Fitting a helical minibinder to a DUF86 protein

A binding site that mixes oily and charged side chains poses two chemical problems at once. Its hydrophobic surface needs a close-fitting cover, while any charge that loses its water needs a new partner. The target here, a DUF86 domain-containing protein from Rothia, offers such a site, with leucines, isoleucines and phenylalanines among acidic residues and an arginine. All structures and binding effects described here come from computation, and none has been measured.

The target sequence is: MSRPIELRLMDIQEAIDSCFRYQKYLEVSDTQEMALDAILRNLAIIGEAVNHLPKALKDQAPEVEWRAIVGLRNFLVHQYFSVSAEEIQDILNEDLKSLRATVENFINIGGRVEPDGARFLRELSMQEDITHDDENLSLDKPAE

The starting binder, a 64-residue minibinder with two helices, is: PPRPSAWARAYMRKLEEALERLRRKLENGDGGEETRREIRRVEEMIREFIPILEEIYRIAAAQQ

The predicted pose of the binder on its target:
Amino acid sequence: MSRPIELRLMDIQEAIDSCFRYQKYLEVSDTQEMALDAILRNLAIIGEAVNHLPKALKDQAPEVEWRAIVGLRNFLVHQYFSVSAEEIQDILNEDLKSLRATVENFINIGGRVEPDGARFLRELSMQEDITHDDENLSLDKPAE
Amino acid sequence: PPRPSAWARAYMRKLEEALERLRRKLENGDGGEETRREIRRVEEMIREFIPILEEIYRIAAAQQ
């Protein structure tokens, strides 16, 4: 059965924090490849969790480009595509802090601030699978 | 005016790279009807994404 929305939101926060922990190693040649792999894996975790968030929740923060986050994940999990260190630095420097703040706001609404907020997240979890799953792009078919 | 997020720029680059790869596959004689279908799907994904970016720009401008 589906993972609760609150736990998926926490997965996103943890993955963002991991990206920031590895970021400094991208600038060191001896550790760059390992840091790139670790960050790419965490970006894929973010996209997976976002893909499972209800549309109604994502609609509360329409300024976040949710489709791009999920869409990029579909490329990250396939061996034919990678994201450059420069592209990763751009995501970390420009977008991850605001995403983390948005996710924290969702958690606070559902956790303890308003009784309607807790009800809101519970009602959204009844729609745990989203209807706009675009991850079926066949570009990732292996030659076998 | 604000520009697309780094997420959106990376996603668009990957869509364009996928399209270029598939087109080269056909040009080299390595692809068939499935490859043509994949090209149409990627083109559709690009066409669908452009209006989403325009809406995000409109929202960001209104919040200034």

At the outset, the binder's first helix runs from the target's Asp95 and Ile91 past Leu72 to Phe75 and Phe81, while its second lies by the target's Arg67 and Glu65. Each candidate is made from the running best and compared with it.

The first candidate, K14L/R41E/M45E, is predicted to bind better and becomes the running best. In the first helix, Leu14 gives up lysine's salt bridge to the target's Glu87 and lies against Phe75 and Phe81. The binder's Arg13 takes over the hydrogen bond to the Ser82 backbone, and its Glu17 and Arg21 also reach Phe81. In the second helix, position 45 trades contact with the target's Leu137 for a salt bridge to Arg67, while position 41 stays peripheral. The aromatic cover and the new charge pair are both plausible contributors.

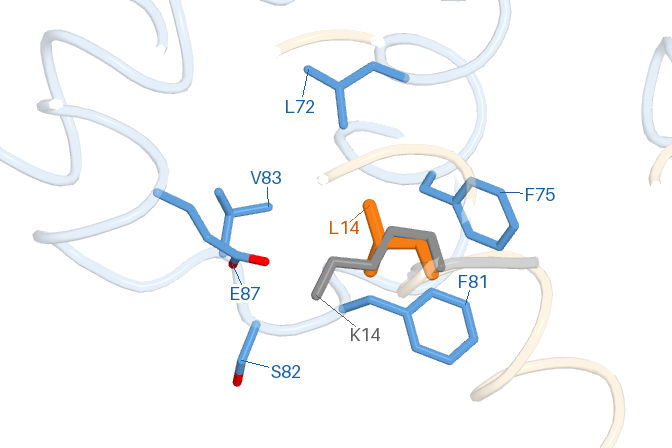
K14L near the target's Phe75, Phe81 and Glu87, with the old side chain gray, the new one orange and target residues blue. These views use one predicted model apiece and draw its polar contacts as dashes; only those that persist from model to model count as bonds in the text.

R9N/R13K/A18E is expected to reduce affinity sharply and is dropped. Asn9 loses arginine's salt bridges to the target's Asp90 and Glu94. Lys13 still pairs with Glu87 but lets go of the Ser82 backbone. Glu18 puts a carboxylate against Phe75, where a small nonpolar alanine sat, and the binder's positions 17, 18 and 21 all lose touch with Phe81. Both broken polar links and a charge on an oily surface could be costly.

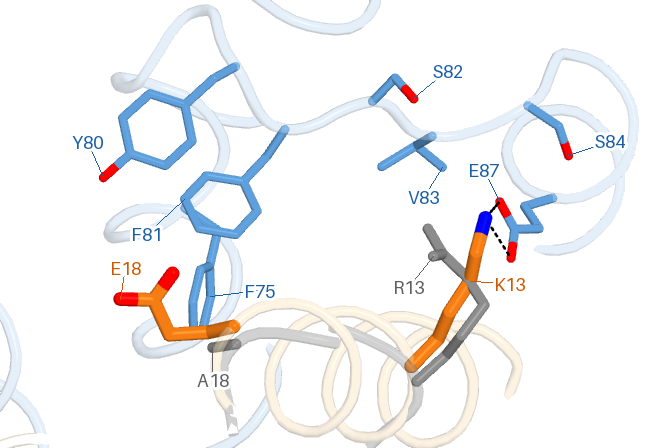
R13K and A18E with the target's Phe75, Phe81, Ser82 and Glu87.

A6I/L15I/E48Q is predicted to be very harmful and is set aside. It yields no reliable bound arrangement, so there are no new contacts to read. In the running best, Ala6 sits against the target's Asp90 and Ile91, Leu15 against Phe75, and Glu48 pairs with Arg67. Isoleucine branches close to the backbone and might fit poorly at either first-helix position.

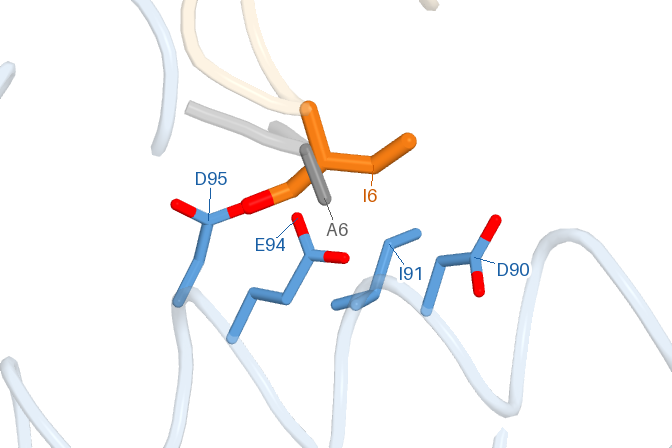
A6I with the target's Asp90, Ile91, Glu94 and Asp95.

R9N/L14I/E41N is computed to be unfavorable, so the running best stands. Ile14 keeps leucine's contacts with the target's Phe75 and Phe81, and Asn41 remains marginal. The clearest loss is again the pairing of the binder's Arg9 with Asp90 and Glu94, although the binder's Glu38 also comes near the like-charged Asp140 of the target.

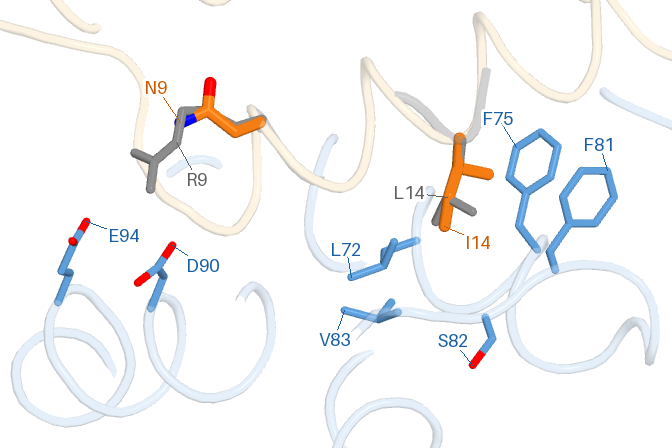
L14I and R9N with the target's Phe75, Phe81, Asp90 and Glu94.

A8W/E48Q is predicted to be harmless, but brings no gain and is not kept. Trp8 rests on the target's Glu65, which alanine only grazed, while the binder's Trp7 loses its backbone hydrogen bond to Asp95. Gln48 replaces the salt bridge to Arg67 with a hydrogen bond. Since E48Q is tolerated here, suspicion for its earlier poor showing shifts to A6I and L15I.

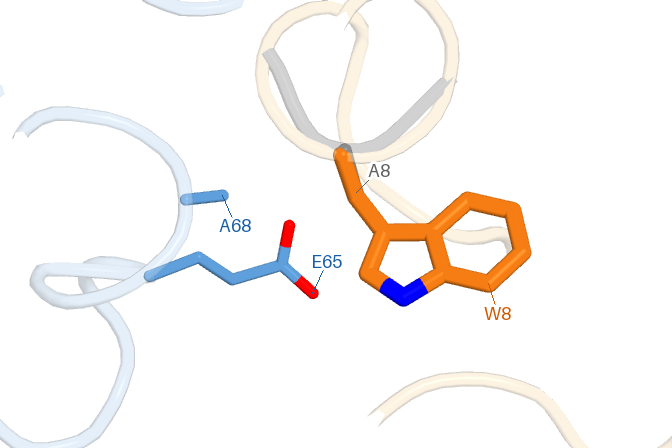
A8W beside the target's Glu65 and Ala68.

With L14K/Y57R, predicted binding is about the same, and the running best stays. Lys14 recovers its links to the target's Glu87 and Ser82, while the binder's Arg13 loses its Ser82 bond and the contacts with Phe81 from positions 14, 17 and 21 disappear. Position 57 has no lasting contact in either form. The polar and hydrophobic arrangements seem comparable, which suggests that K14L was not the main source of the first candidate's gain.

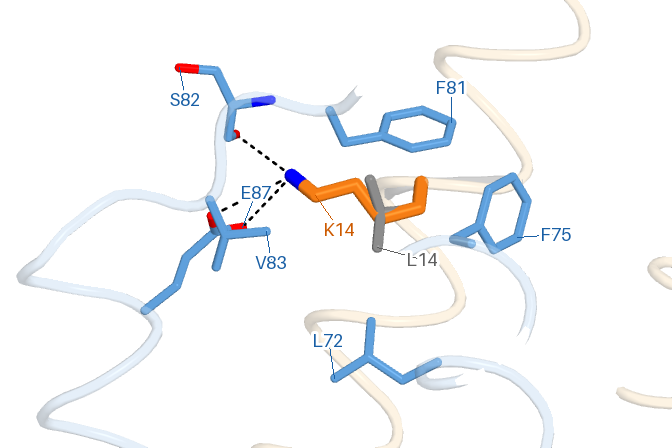
L14K with the target's Phe75, Phe81, Ser82 and Glu87.

L14S/I52M is computed to be neutral and is not adopted. The small Ser14 still touches the target's Phe75 but no longer Phe81. Met52, in the second helix, lies against Arg67, and the binder's Ala10 and Tyr11 gain contact with Leu72. These gains may offset a loss, or position 14 may simply be forgiving.

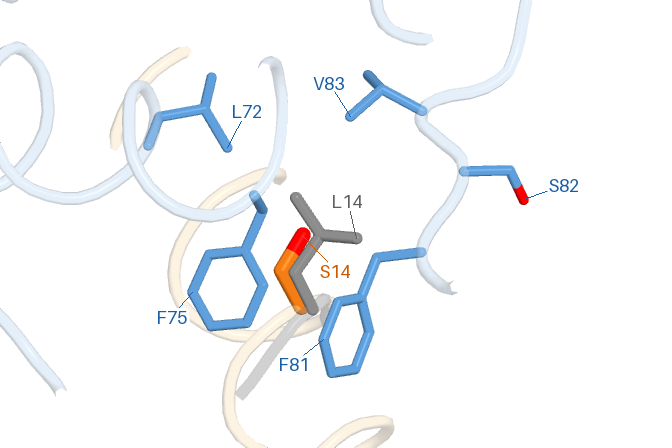
L14S near the target's Leu72, Phe75 and Phe81.

W7Y/A10V is predicted to boost binding and becomes the running best. Tyr7 occupies tryptophan's pocket among the target's Ile69, Leu72, Ile91 and Leu96, losing Leu43, adding Ala68 and retaining the backbone hydrogen bond to Asp95. One helical turn along, Val10 meets Val83 and Glu87, where alanine made only glancing contacts. A smaller ring and a larger neighbor may fill this stretch more evenly, though their effects cannot be separated.

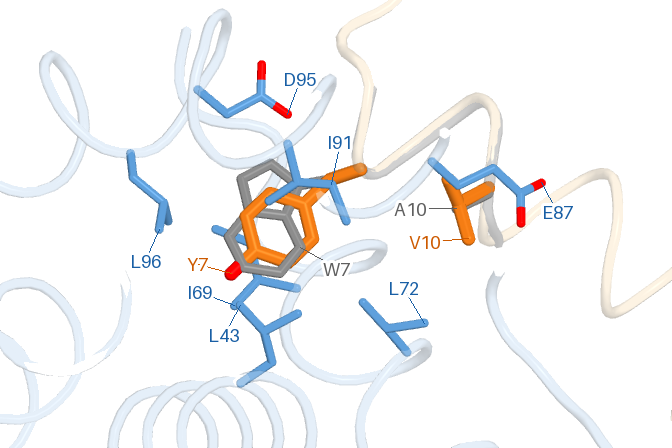
W7Y and A10V with the target's Ile69, Leu72, Glu87, Ile91 and Leu96.

Y7M/Y11T is predicted to bind much worse and is discarded. Met7 stays in the pocket but loses the target's Ala68 and Leu96. Thr11 forms a hydrogen bond to the Ala68 backbone, yet cannot span the surface from Ala68 to Phe75 as tyrosine did. The salt bridge between the binder's Glu45 and Arg67 also goes. One new hydrogen bond apparently does little to replace two broad aromatic rings.

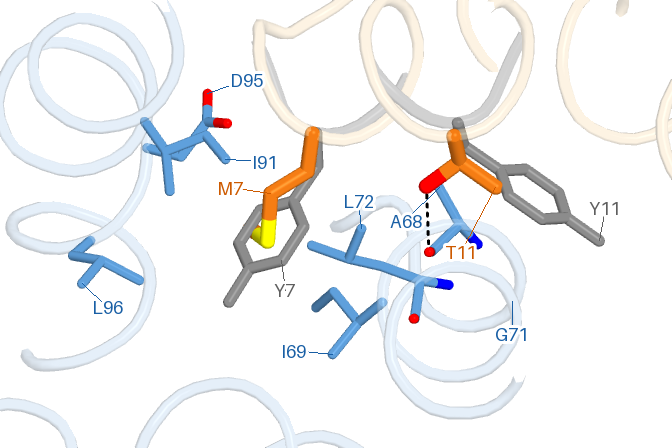
Y7M and Y11T with the target's Ala68, Gly71, Leu72 and Leu96.

E17W/E45W is predicted to diminish binding and is not carried forward. Trp17 touches the target's Phe81, as glutamate already did, and the binder's Arg21 loses a hydrogen bond to the Tyr80 backbone. Trp45 lies against Asn74 and Phe75 at the price of the salt bridge to Arg67. The charge pair may be worth more here than extra aromatic surface.

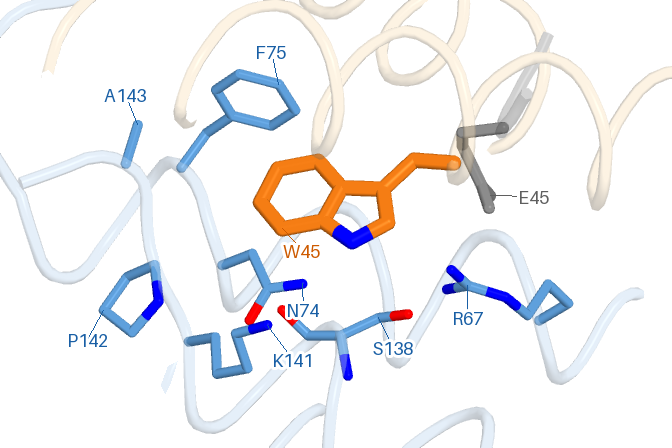
E45W with the target's Arg67, Asn74 and Phe75.

For S5N/R21Y, affinity is expected to hold steady, and neither change is kept. In the loop before the first helix, Asn5 exchanges serine's hydrogen bonds to the target's Glu65 for one to Asp95. Tyr21 rests against Tyr80, where arginine bonded to that residue's backbone and touched Phe81. Both look like even trades at the edges of the interface.

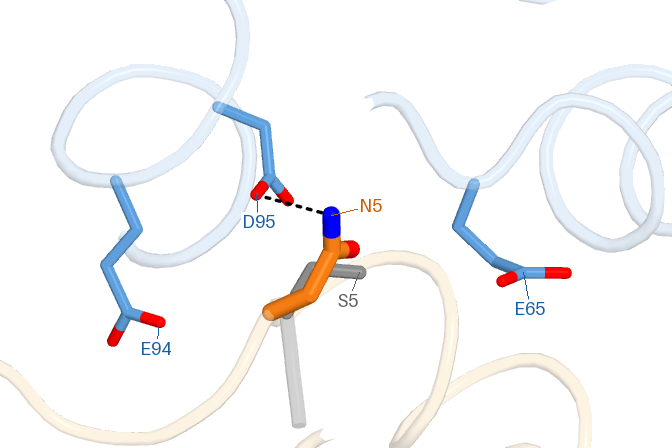
S5N with the target's Glu65, Glu94 and Asp95.

P4L/F49D is predicted to be harmful and goes no further. Loop position 4 only brushes the target's Glu65 either way. In the second helix, Asp49 loses phenylalanine's contacts with Arg67 and Ala68, and the binder's Glu45 salt bridge and Ile56 contact with Glu65 vanish too. An acid might seem a natural partner for Arg67, but no such pair forms. Position 49 probably serves better as nonpolar support for this helix.

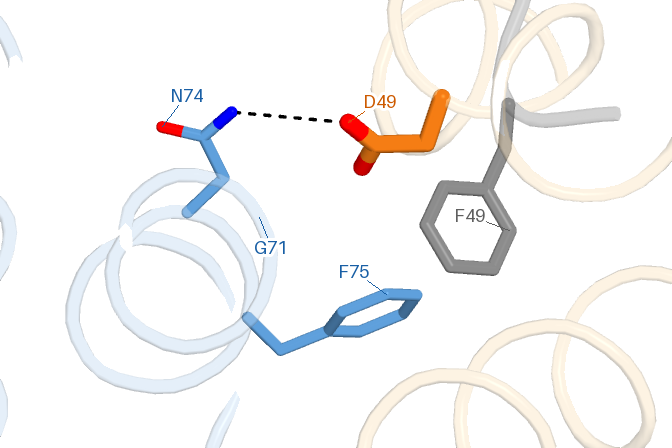
F49D near the target's Gly71, Asn74 and Phe75, with the old binder laid onto the new pose.

Y7W/V10A/R21F is expected to reduce affinity, leaving the running best in place. Trp7 regains the target's Leu43 but loses Ala68, and Ala10 no longer reaches Val83. Phe21 keeps contact with Phe81 without arginine's hydrogen bond to Tyr80. Because a similar ring was tolerated at position 21, the result supports the value of the Tyr7 and Val10 pair.

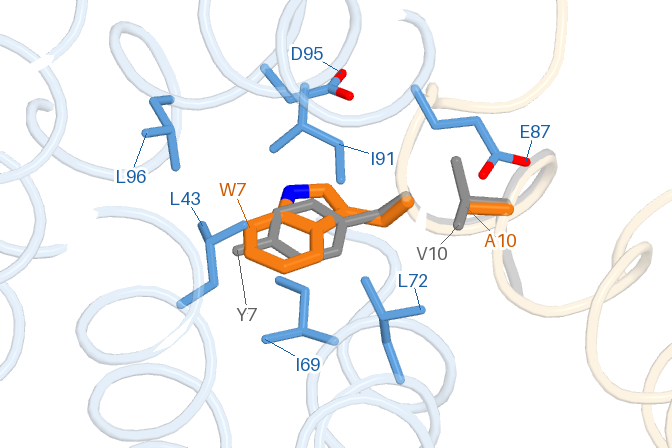
Y7W and V10A with the target's Leu43, Leu72, Glu87 and Ile91.

L14I/L15T is computed to be strongly unfavorable and is dropped. Ile14 again preserves contact with both target phenylalanines. The shorter, polar Thr15, however, loses leucine's hold on Phe75, and the binder's Ala18 loses that ring too. With position 14 having accepted both lysine and serine, position 15 is the likelier cause.

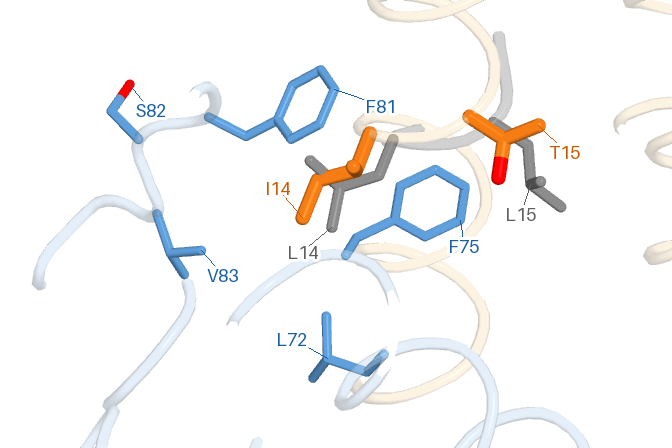
L14I and L15T near the target's Phe75 and Phe81.

A8G/F49L is expected to enhance affinity and becomes the running best. Gly8 makes a backbone hydrogen bond to the target's Glu65, and Leu49 keeps contact with Arg67 while releasing Ala68. The binder's Ser5 and Ala6 add hydrogen bonds to Asp95 and Glu94, respectively, and its Leu53 meets Glu65. Trimming two side chains may let the helices settle closer. Size alone is not a full explanation, since a bulky tryptophan was tolerated at position 8.

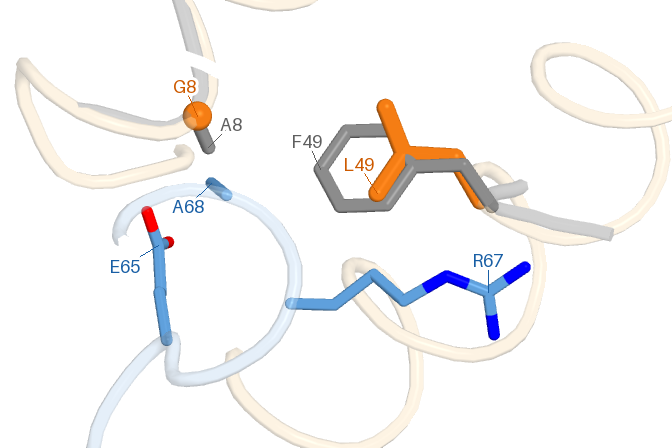
F49L and A8G with the target's Glu65, Arg67 and Ala68.

L15T/Q63Y is predicted to diminish binding greatly and is not kept. Thr15 only skims the target's Phe75, and Tyr63, at the end of the second helix, finds no stable partner. The binder shifts, losing the newly gained hydrogen bonds from Ser5 and Ala6 and the Glu45 salt bridge. A second large setback with L15T, alongside a different and peripheral change, points to Leu15 as an anchor.

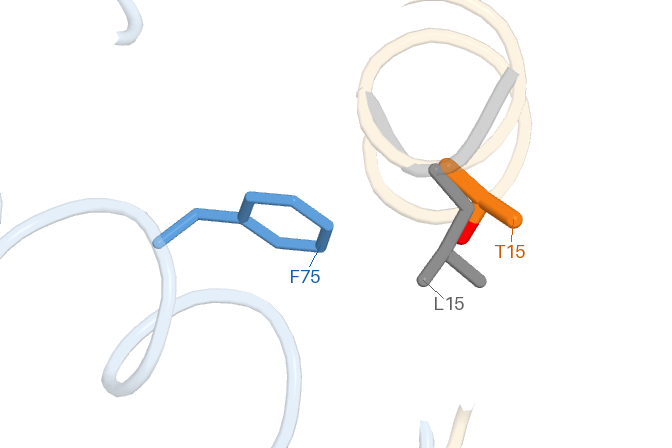
L15T beside the target's Phe75.

N28R/E48I is computed to make little difference, and the running best is retained. Position 28 has no lasting target contact before or after. Ile48 swaps the salt bridge for nonpolar contact with the target's Arg67, which the binder's Ile52 stops touching. As with glutamine earlier, the charge at position 48 seems dispensable, perhaps because the binder's Glu45 still pairs with that arginine.

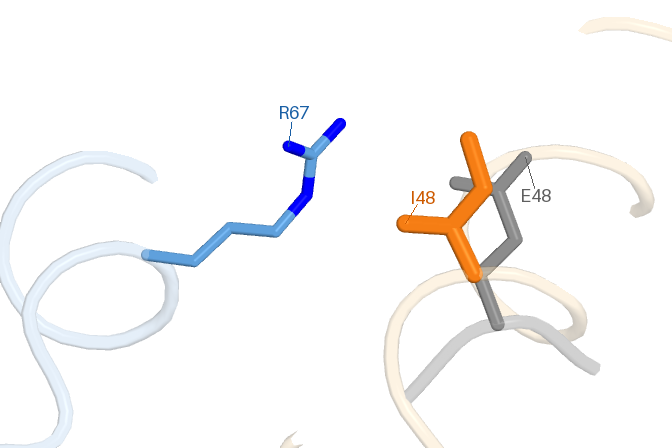
E48I beside the target's Arg67.

The best design overall is the one reached with A8G/F49L, carrying W7Y/A8G/A10V/K14L/R41E/M45E/F49L relative to the start. It is predicted to bind far better than the starting binder, with a confidently modelled interface.

Its sequence is: PPRPSAYGRVYMRLLEEALERLRRKLENGDGGEETRREIREVEEEIRELIPILEEIYRIAAAQQ

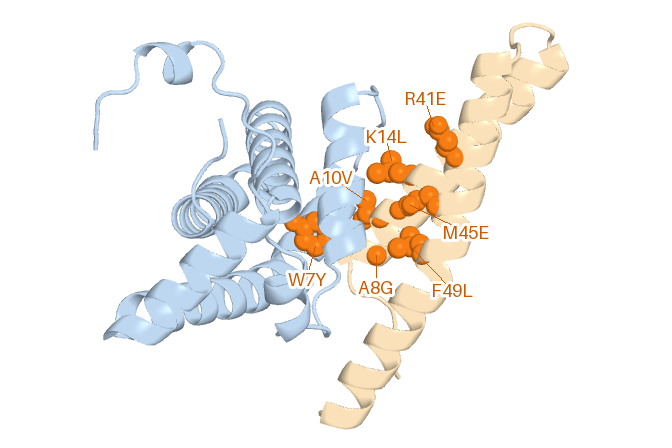
The final complex, with the target pale blue, the binder pale orange and side chains that differ from the start shown as orange spheres.

The predictions favor a hydrophobic stripe along the binder's first helix. Tyr7 fills the pocket formed by the target's Ile69, Leu72, Ile91 and Leu96, with Val10 beside it. Tyr11 spans Ala68 to Phase-adjacent Gly71 and Phe75, Leu15 holds Phe75, and the small Ala6 and Ala18 sit close against the target. Leu15 has the most consistent support, since every candidate replacing it is predicted to bind far worse.

Around that stripe, the predictions favor matched charges: the binder's Arg9 for the target's Asp90 and Glu94, Arg13 for Glu87, and Glu45 for Arg67. They also favor glycine at binder position 8 together with leucine at 49. Binder positions 5, 14, 21, 48 and 52 appear more accommodating.

The changes to avoid, as predicted, are threonine or isoleucine at binder position 15, loss of the rings at 7 and 11 together, acids at the nonpolar positions 18 and 49, added bulk at 6, and removal of the charges at 9 and 45. Every candidate combined several changes, so each preference is an inference, firmest where different candidates agree.